Redesigning a minibinder against an actinomycete serine/threonine-protein phosphatase

The starting design was a 94-residue minibinder that rested its first and third helices against a serine/threonine-protein phosphatase from Actinomycetes. Every structure and binding effect described here was predicted by computation, and none was measured.

Target sequence, possibly one domain of the protein: MSPLRIEVRAGAATHAGNLRSENQDAHLINPPVFLVADGMGGHASGREASELVAMAFDHRRWGQWVTPTTLKDATAAAAAAVGDLGRRVSGAPGSTLTGAGLAVHDDEPCWLIFNIGDSRTYLLRDEELEQVTVDHSQRQALMDAGLTSTAAAASAKRNVITQAIGGGLATDPELDLWMLPARPGDRVLLCSDGLSGEVSDPLIAVTLLSTPDPQAAAAALVAAAVAGAGRDNVTAVVVDAVLVEGHRSDQREWATDDTVDETTARLSGDTQPDLEVVP

Starting binder: DRERLRRIADVIRRKMERYYDLVLDLADEYRDDLDRDFFDKLRRFDRDADEFARDFRSARGNEQFEDFIPESIEFIMLLDALESELQEIERRRR

Binder residues I12, Y19, I73 and I76 covered a nonpolar patch formed by P202, L203 and V206 on a target helix. Beside it, binder R7 formed a salt bridge with target E127, V11 lay against that same glutamate, and K15 and R18 paired with target E128. Along helix 3, binder D80 hydrogen-bonded to target S200, while Q87 met target T150 and both E90 and R91 met target A154. This design served as the first lead.

1. R4F+I8V left the design an equally good binder in the prediction. In helix 1, R4 had only grazed target P212, whereas the phenylalanine settled against it. I8 had brushed target L209 and S210, and the valine rested on S210. These closer contacts brought no net benefit, so the starting design remained the current lead.

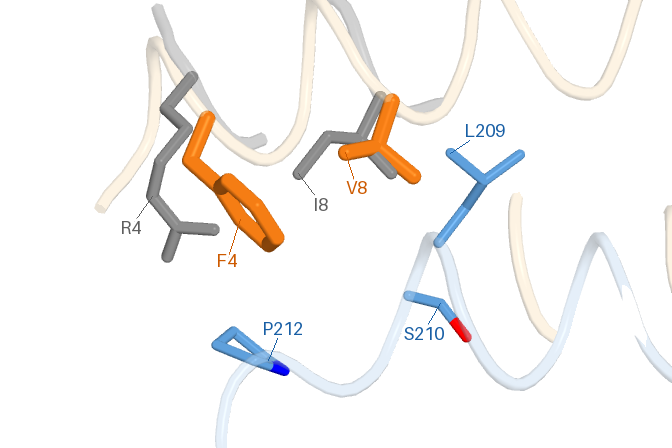
R4F and I8V near target L209, S210 and P212, with old side chains in gray, new ones in orange and target residues in blue. In every panel, a dashed line is a polar contact in that particular model; only those that persist from model to model count as bonds in the text.

2. E83A+L86G appeared to impair predicted binding severely. In helix 3, position 83 lost a faint contact with target T150, and position 86 had no lasting contact either way. Across the interface, binder K15 lost its hold on target L209 and the E127 backbone. Glycine tends to destabilize helices and may have loosened the scaffold, although its effect was not separated from the alanine's. Neither replacement was kept.

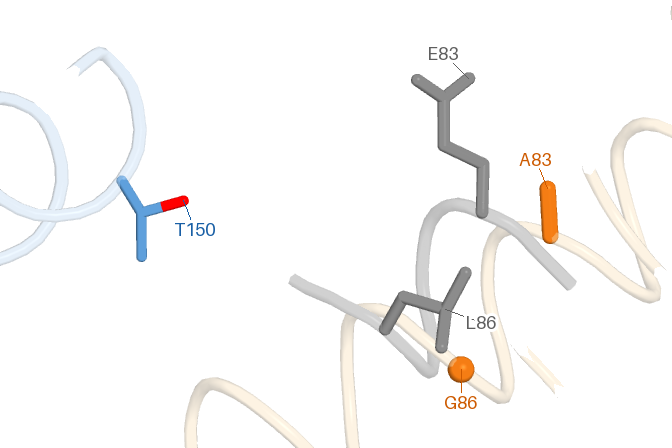
E83A and L86G, shown with target T150.

3. I8V+R91N: a worse predicted binder. V8 skimmed target L209 and S210 much as isoleucine had. Near the end of helix 3, R91 had lain against target A154, while the shorter asparagine only just reached T150 and A154. That loss, or asparagine's poor fit to helices, may have outweighed a new contact between binder E90 and target T150. The current lead stood.

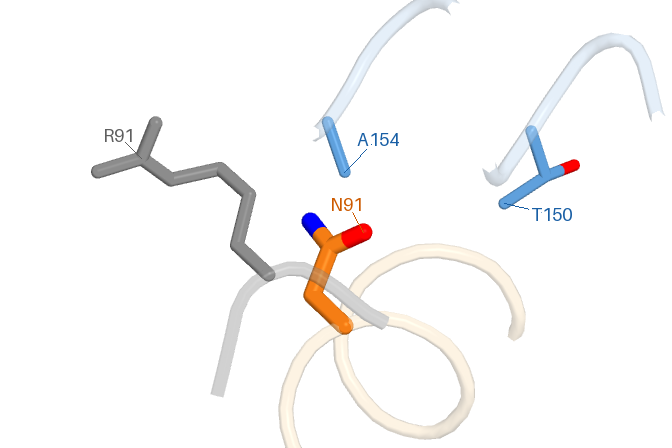
R91N beside target T150 and A154.

4. R4Q+D80E+E90D, applied to the current lead, yielded a far looser binder in the model. Q4 lost the arginine's glancing contact with target P212. E80 kept the hydrogen bond to target S200, added one to its backbone and pressed against the residue, while position 90 moved from target A154 to T150. The contacts did not explain so large a drop, a reminder that an extra hydrogen bond need not mean a better design. All three were discarded.

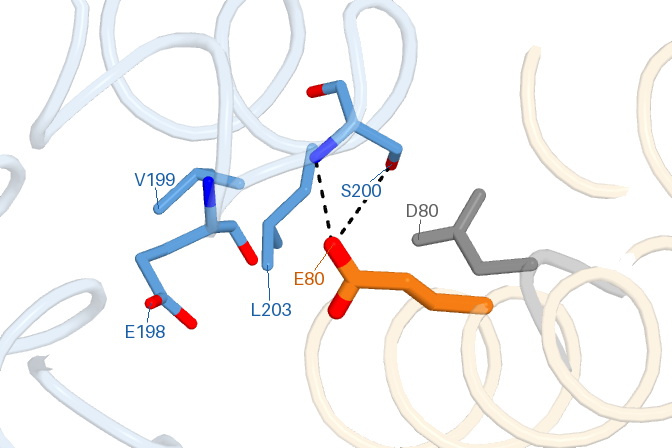
D80E with target E198, V199, S200 and L203.

5. M16L+E83Y left the design a stronger predicted binder. Position 16 in helix 1 had no persistent target contact before or after, and the tyrosine gave up the glutamate's slight touch on target T150. The cause was therefore not evident at the interface. Leucine may have improved the binder's internal packing, or removing a charge may have eased repulsion along the acidic helix 3. Both replacements went into the new lead.

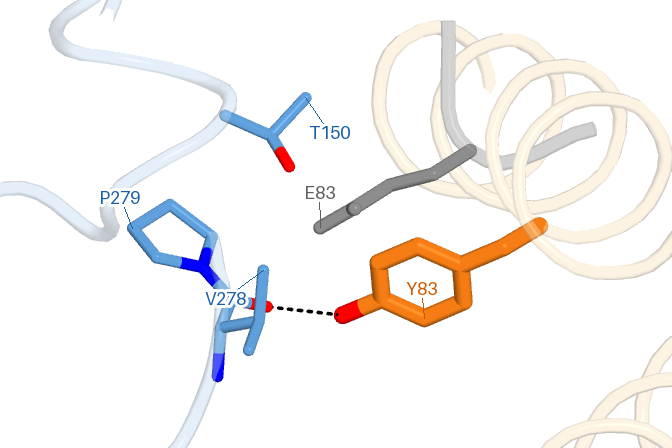
E83Y, shown with target T150, V278 and P279.

6. I76V+Y83K appeared to have no real effect on computed binding. In helix 3, I76 had spanned target P202, L203 and V206, and the smaller valine kept the first two. Lysine at 83, like tyrosine, found no stable partner on the target. This suggested some tolerance at both positions, but the current lead kept I76 and Y83.

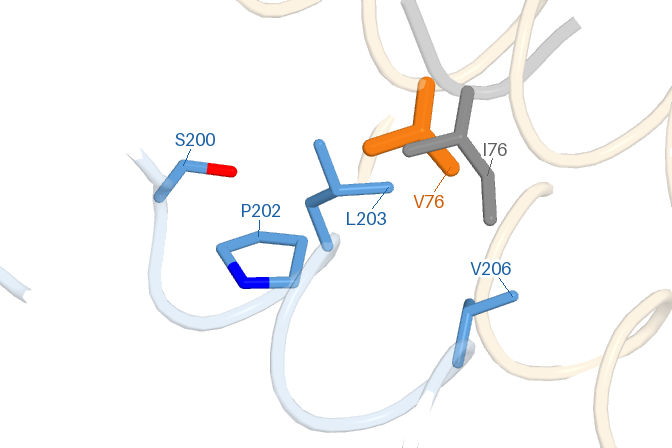
I76V facing target S200, P202, L203 and V206.

7. K15Q+D80Y: a far worse binder by prediction. K15 had supplied a salt bridge to target E128, a hydrogen bond to the E127 backbone and packing against L209, and D80 had bonded to target S200. The variant could not be placed reliably on the target, so its new contacts were unknown. Removing a charge from helix 1 while putting a bulky ring at a small polar site on helix 3 plausibly disturbed both sides of the interface. The pair was dropped.

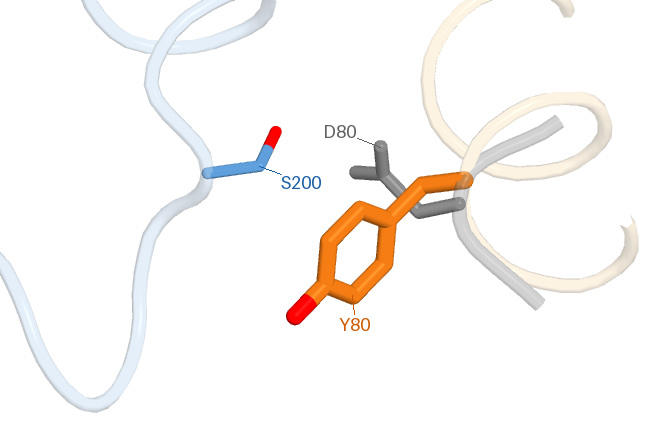
D80Y near target S200, with the variant laid onto the earlier design's pose.

8. Y19L+R91L yielded a much looser modelled binder than the current lead. Y19 had covered target P202, but leucine merely brushed S200. R91 had by now been resting on target T150 and A154, and its replacement only grazed R158. The binder shifted, bringing its V11 onto target L209 and its M77 onto L203. It also lost the K15 hydrogen bond to target E127, the R18 bridge to E128 and the I69 contact with S210. One or both of the longer side chains probably helped set the binder's position, and both were retained.

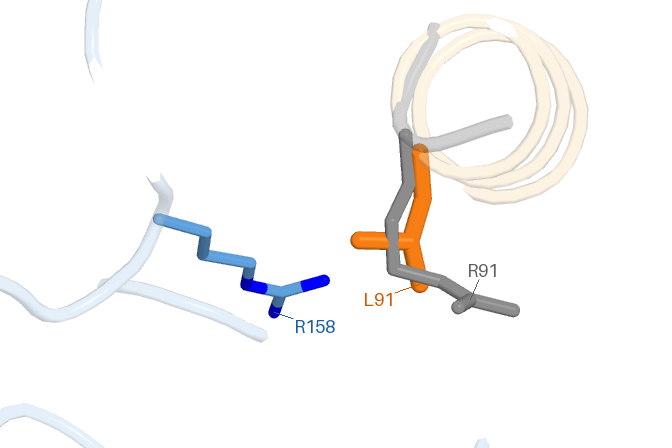
R91L near target R158, with the old binder laid onto the new pose.

9. V11A+K15V+G61T left the binder stronger, as computed. V15 gave up the lysine's contacts with target E127, E128 and L209 and sat on P202 and V206 instead. A11 stayed against target E127 and also reached L209, as did binder I12. Position 61, in a loop, made no lasting contact in either form. Smaller side chains may have let helix 1 nestle against the nonpolar patch, repaying the loss of a salt bridge, though no replacement was tested alone. All three were carried forward.

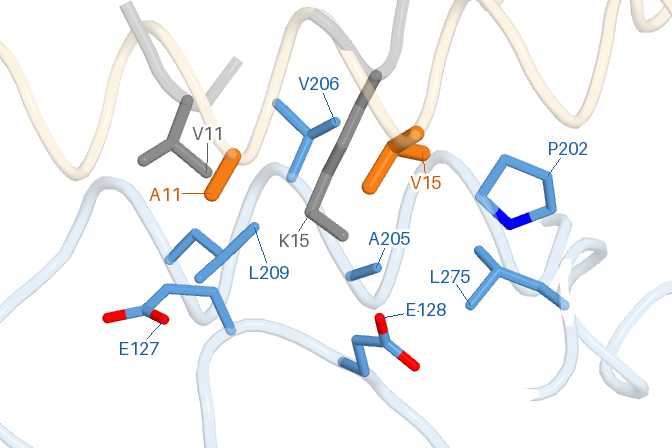
V11A and K15V among target E127, E128, P202, V206 and L209.

10. L34I+S58Q+I76G appeared to make little difference to predicted binding. Position 34 in a loop and position 58 in helix 2 engaged the target neither before nor after. G76 kept only a trace of contact with target L203, where isoleucine had covered P202, L203 and V206. Other changes may have compensated: binder L16 met target V206, Y19 met S200, and D80 bonded to the S200 backbone, although binder A11 left L209 and E90 left T150. The current lead was unchanged.

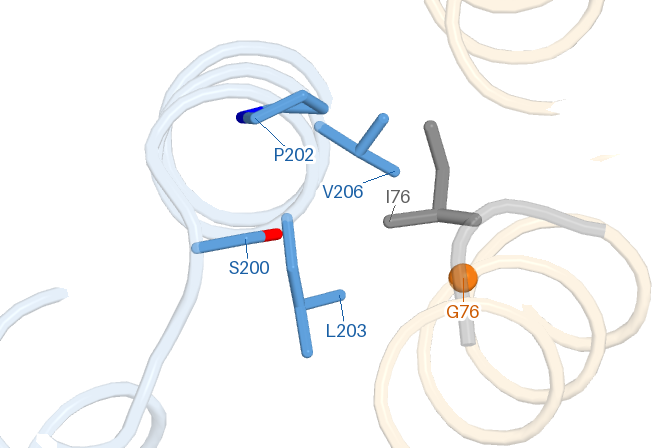
I76G opposite target S200, P202, L203 and V206.

11. L5R+I73L: a better binder in the model. In helix 3, L73 covered the same target residues as isoleucine, L203 and V206, and position 5 in helix 1 had no regular target contact in either form. Elsewhere, binder R14 gained a salt bridge to target E128. Leucine's different branching may have fitted the patch better, or the added positive charge may have suited the acidic surface facing helix 1. Both replacements joined the lead.

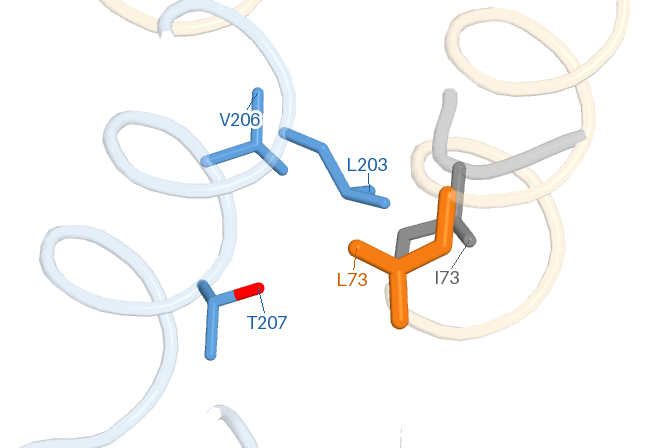
I73L beside target L203, V206 and T207.

12. R14K+M77V, applied to that lead, yielded a looser predicted binder. Lysine kept the positive charge but not the salt bridge to target E128, perhaps because it lacked arginine's reach and broad hydrogen-bonding head. In helix 3, V77 lost methionine's light touch on target L203, and binder L73 also came away from that residue. Either loss could have mattered, and neither replacement was adopted.

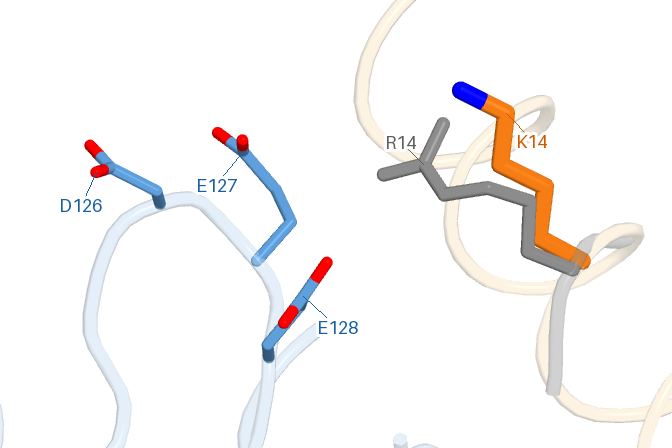
R14K near target D126, E127 and E128.

13. D21P+D33Y left the design a far weaker binder by computation. Neither helix 1 position held the target before or after, yet the binder moved, separating its I12 from target L209, I69 from S210 and E90 from T150. Proline cannot donate the backbone hydrogen bond a helix needs, so a distorted helix 1 was a likely cause, though the tyrosine could have contributed. The design was set aside.

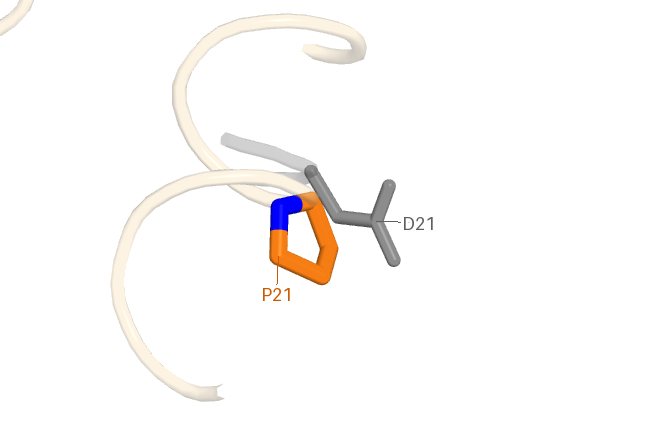
D21P with the old binder laid onto the new pose and no target residue close enough to draw.

14. A11N+R18K+Q87F appeared to impair modelled binding greatly. N11 stayed against target E127 and hydrogen-bonded to it, but lost alanine's contact with L209. K18 preserved the salt bridge to target E128, while F87 lost glutamine's marginal contact with T150. The binder changed position, and its R14 bridge to target E128 and E90 contact with T150 disappeared. A larger polar residue at 11 may have spoiled the close fit of helix 1, but the three effects could not be separated. None was kept.

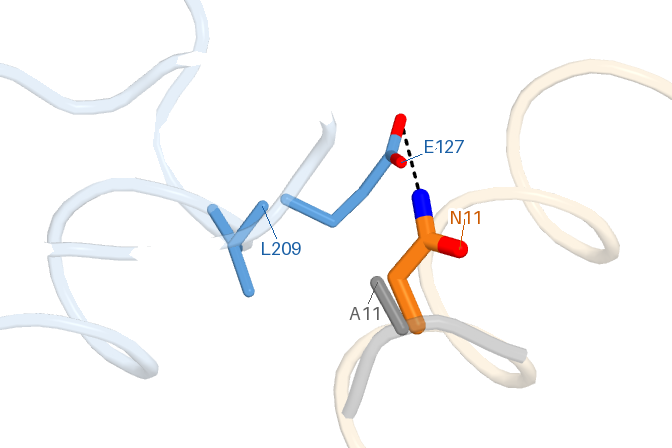
A11N beside target E127 and L209.

The best design overall was design 11, which carried L5R+V11A+K15V+M16L+G61T+I73L+E83Y. It was predicted to bind far better than the starting design, and its interface was modelled with confidence.

Final binder: DRERRRRIADAIRRVLERYYDLVLDLADEYRDDLDRDFFDKLRRFDRDADEFARDFRSARTNEQFEDFIPESLEFIMLLDALYSELQEIERRRR

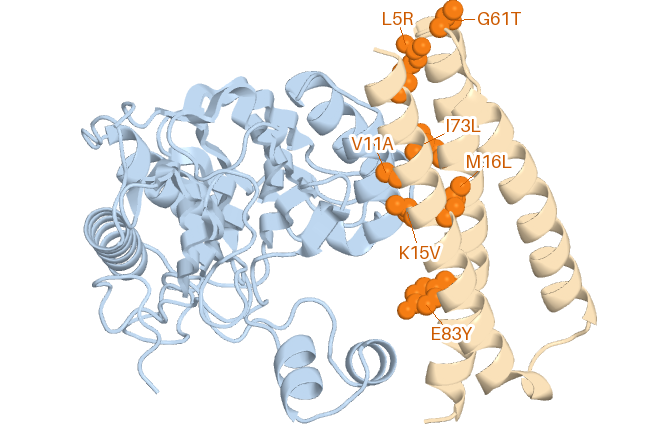
The whole final complex, with the target in pale blue, the binder in pale orange and side chains that differ from the start as orange spheres.

For this target, the predictions favored nonpolar cover over target P202, L203, V206 and L209. Binder I8, A11, I12, V15 and Y19 supplied it from helix 1, and L73 and I76 from helix 3, with I69 alongside on target S210. Small nonpolar residues at binder positions 11 and 15 and leucine at 73 belonged to improved designs, always together with other replacements. Position 76 tolerated smaller side chains despite its central location.

Around that patch, the favored design met target E127 with binder R7 and target E128 with binder R14 and R18. Lysine held the bridge at 18 but not at 14. Binder D80 offered a short hydrogen-bonding side chain to target S200, and binder E90 reached target T150 and the A151 backbone.

The predictions went against designs that put proline at binder position 21 or glycine at 86, enlarged D80, placed asparagine at 11, or shortened Y19, M77, E90 or R91. Each of these came in combination, so they were cautions rather than individual verdicts. Overall, the models favored intact helices and a close nonpolar fit, bordered by arginines facing the target's glutamates.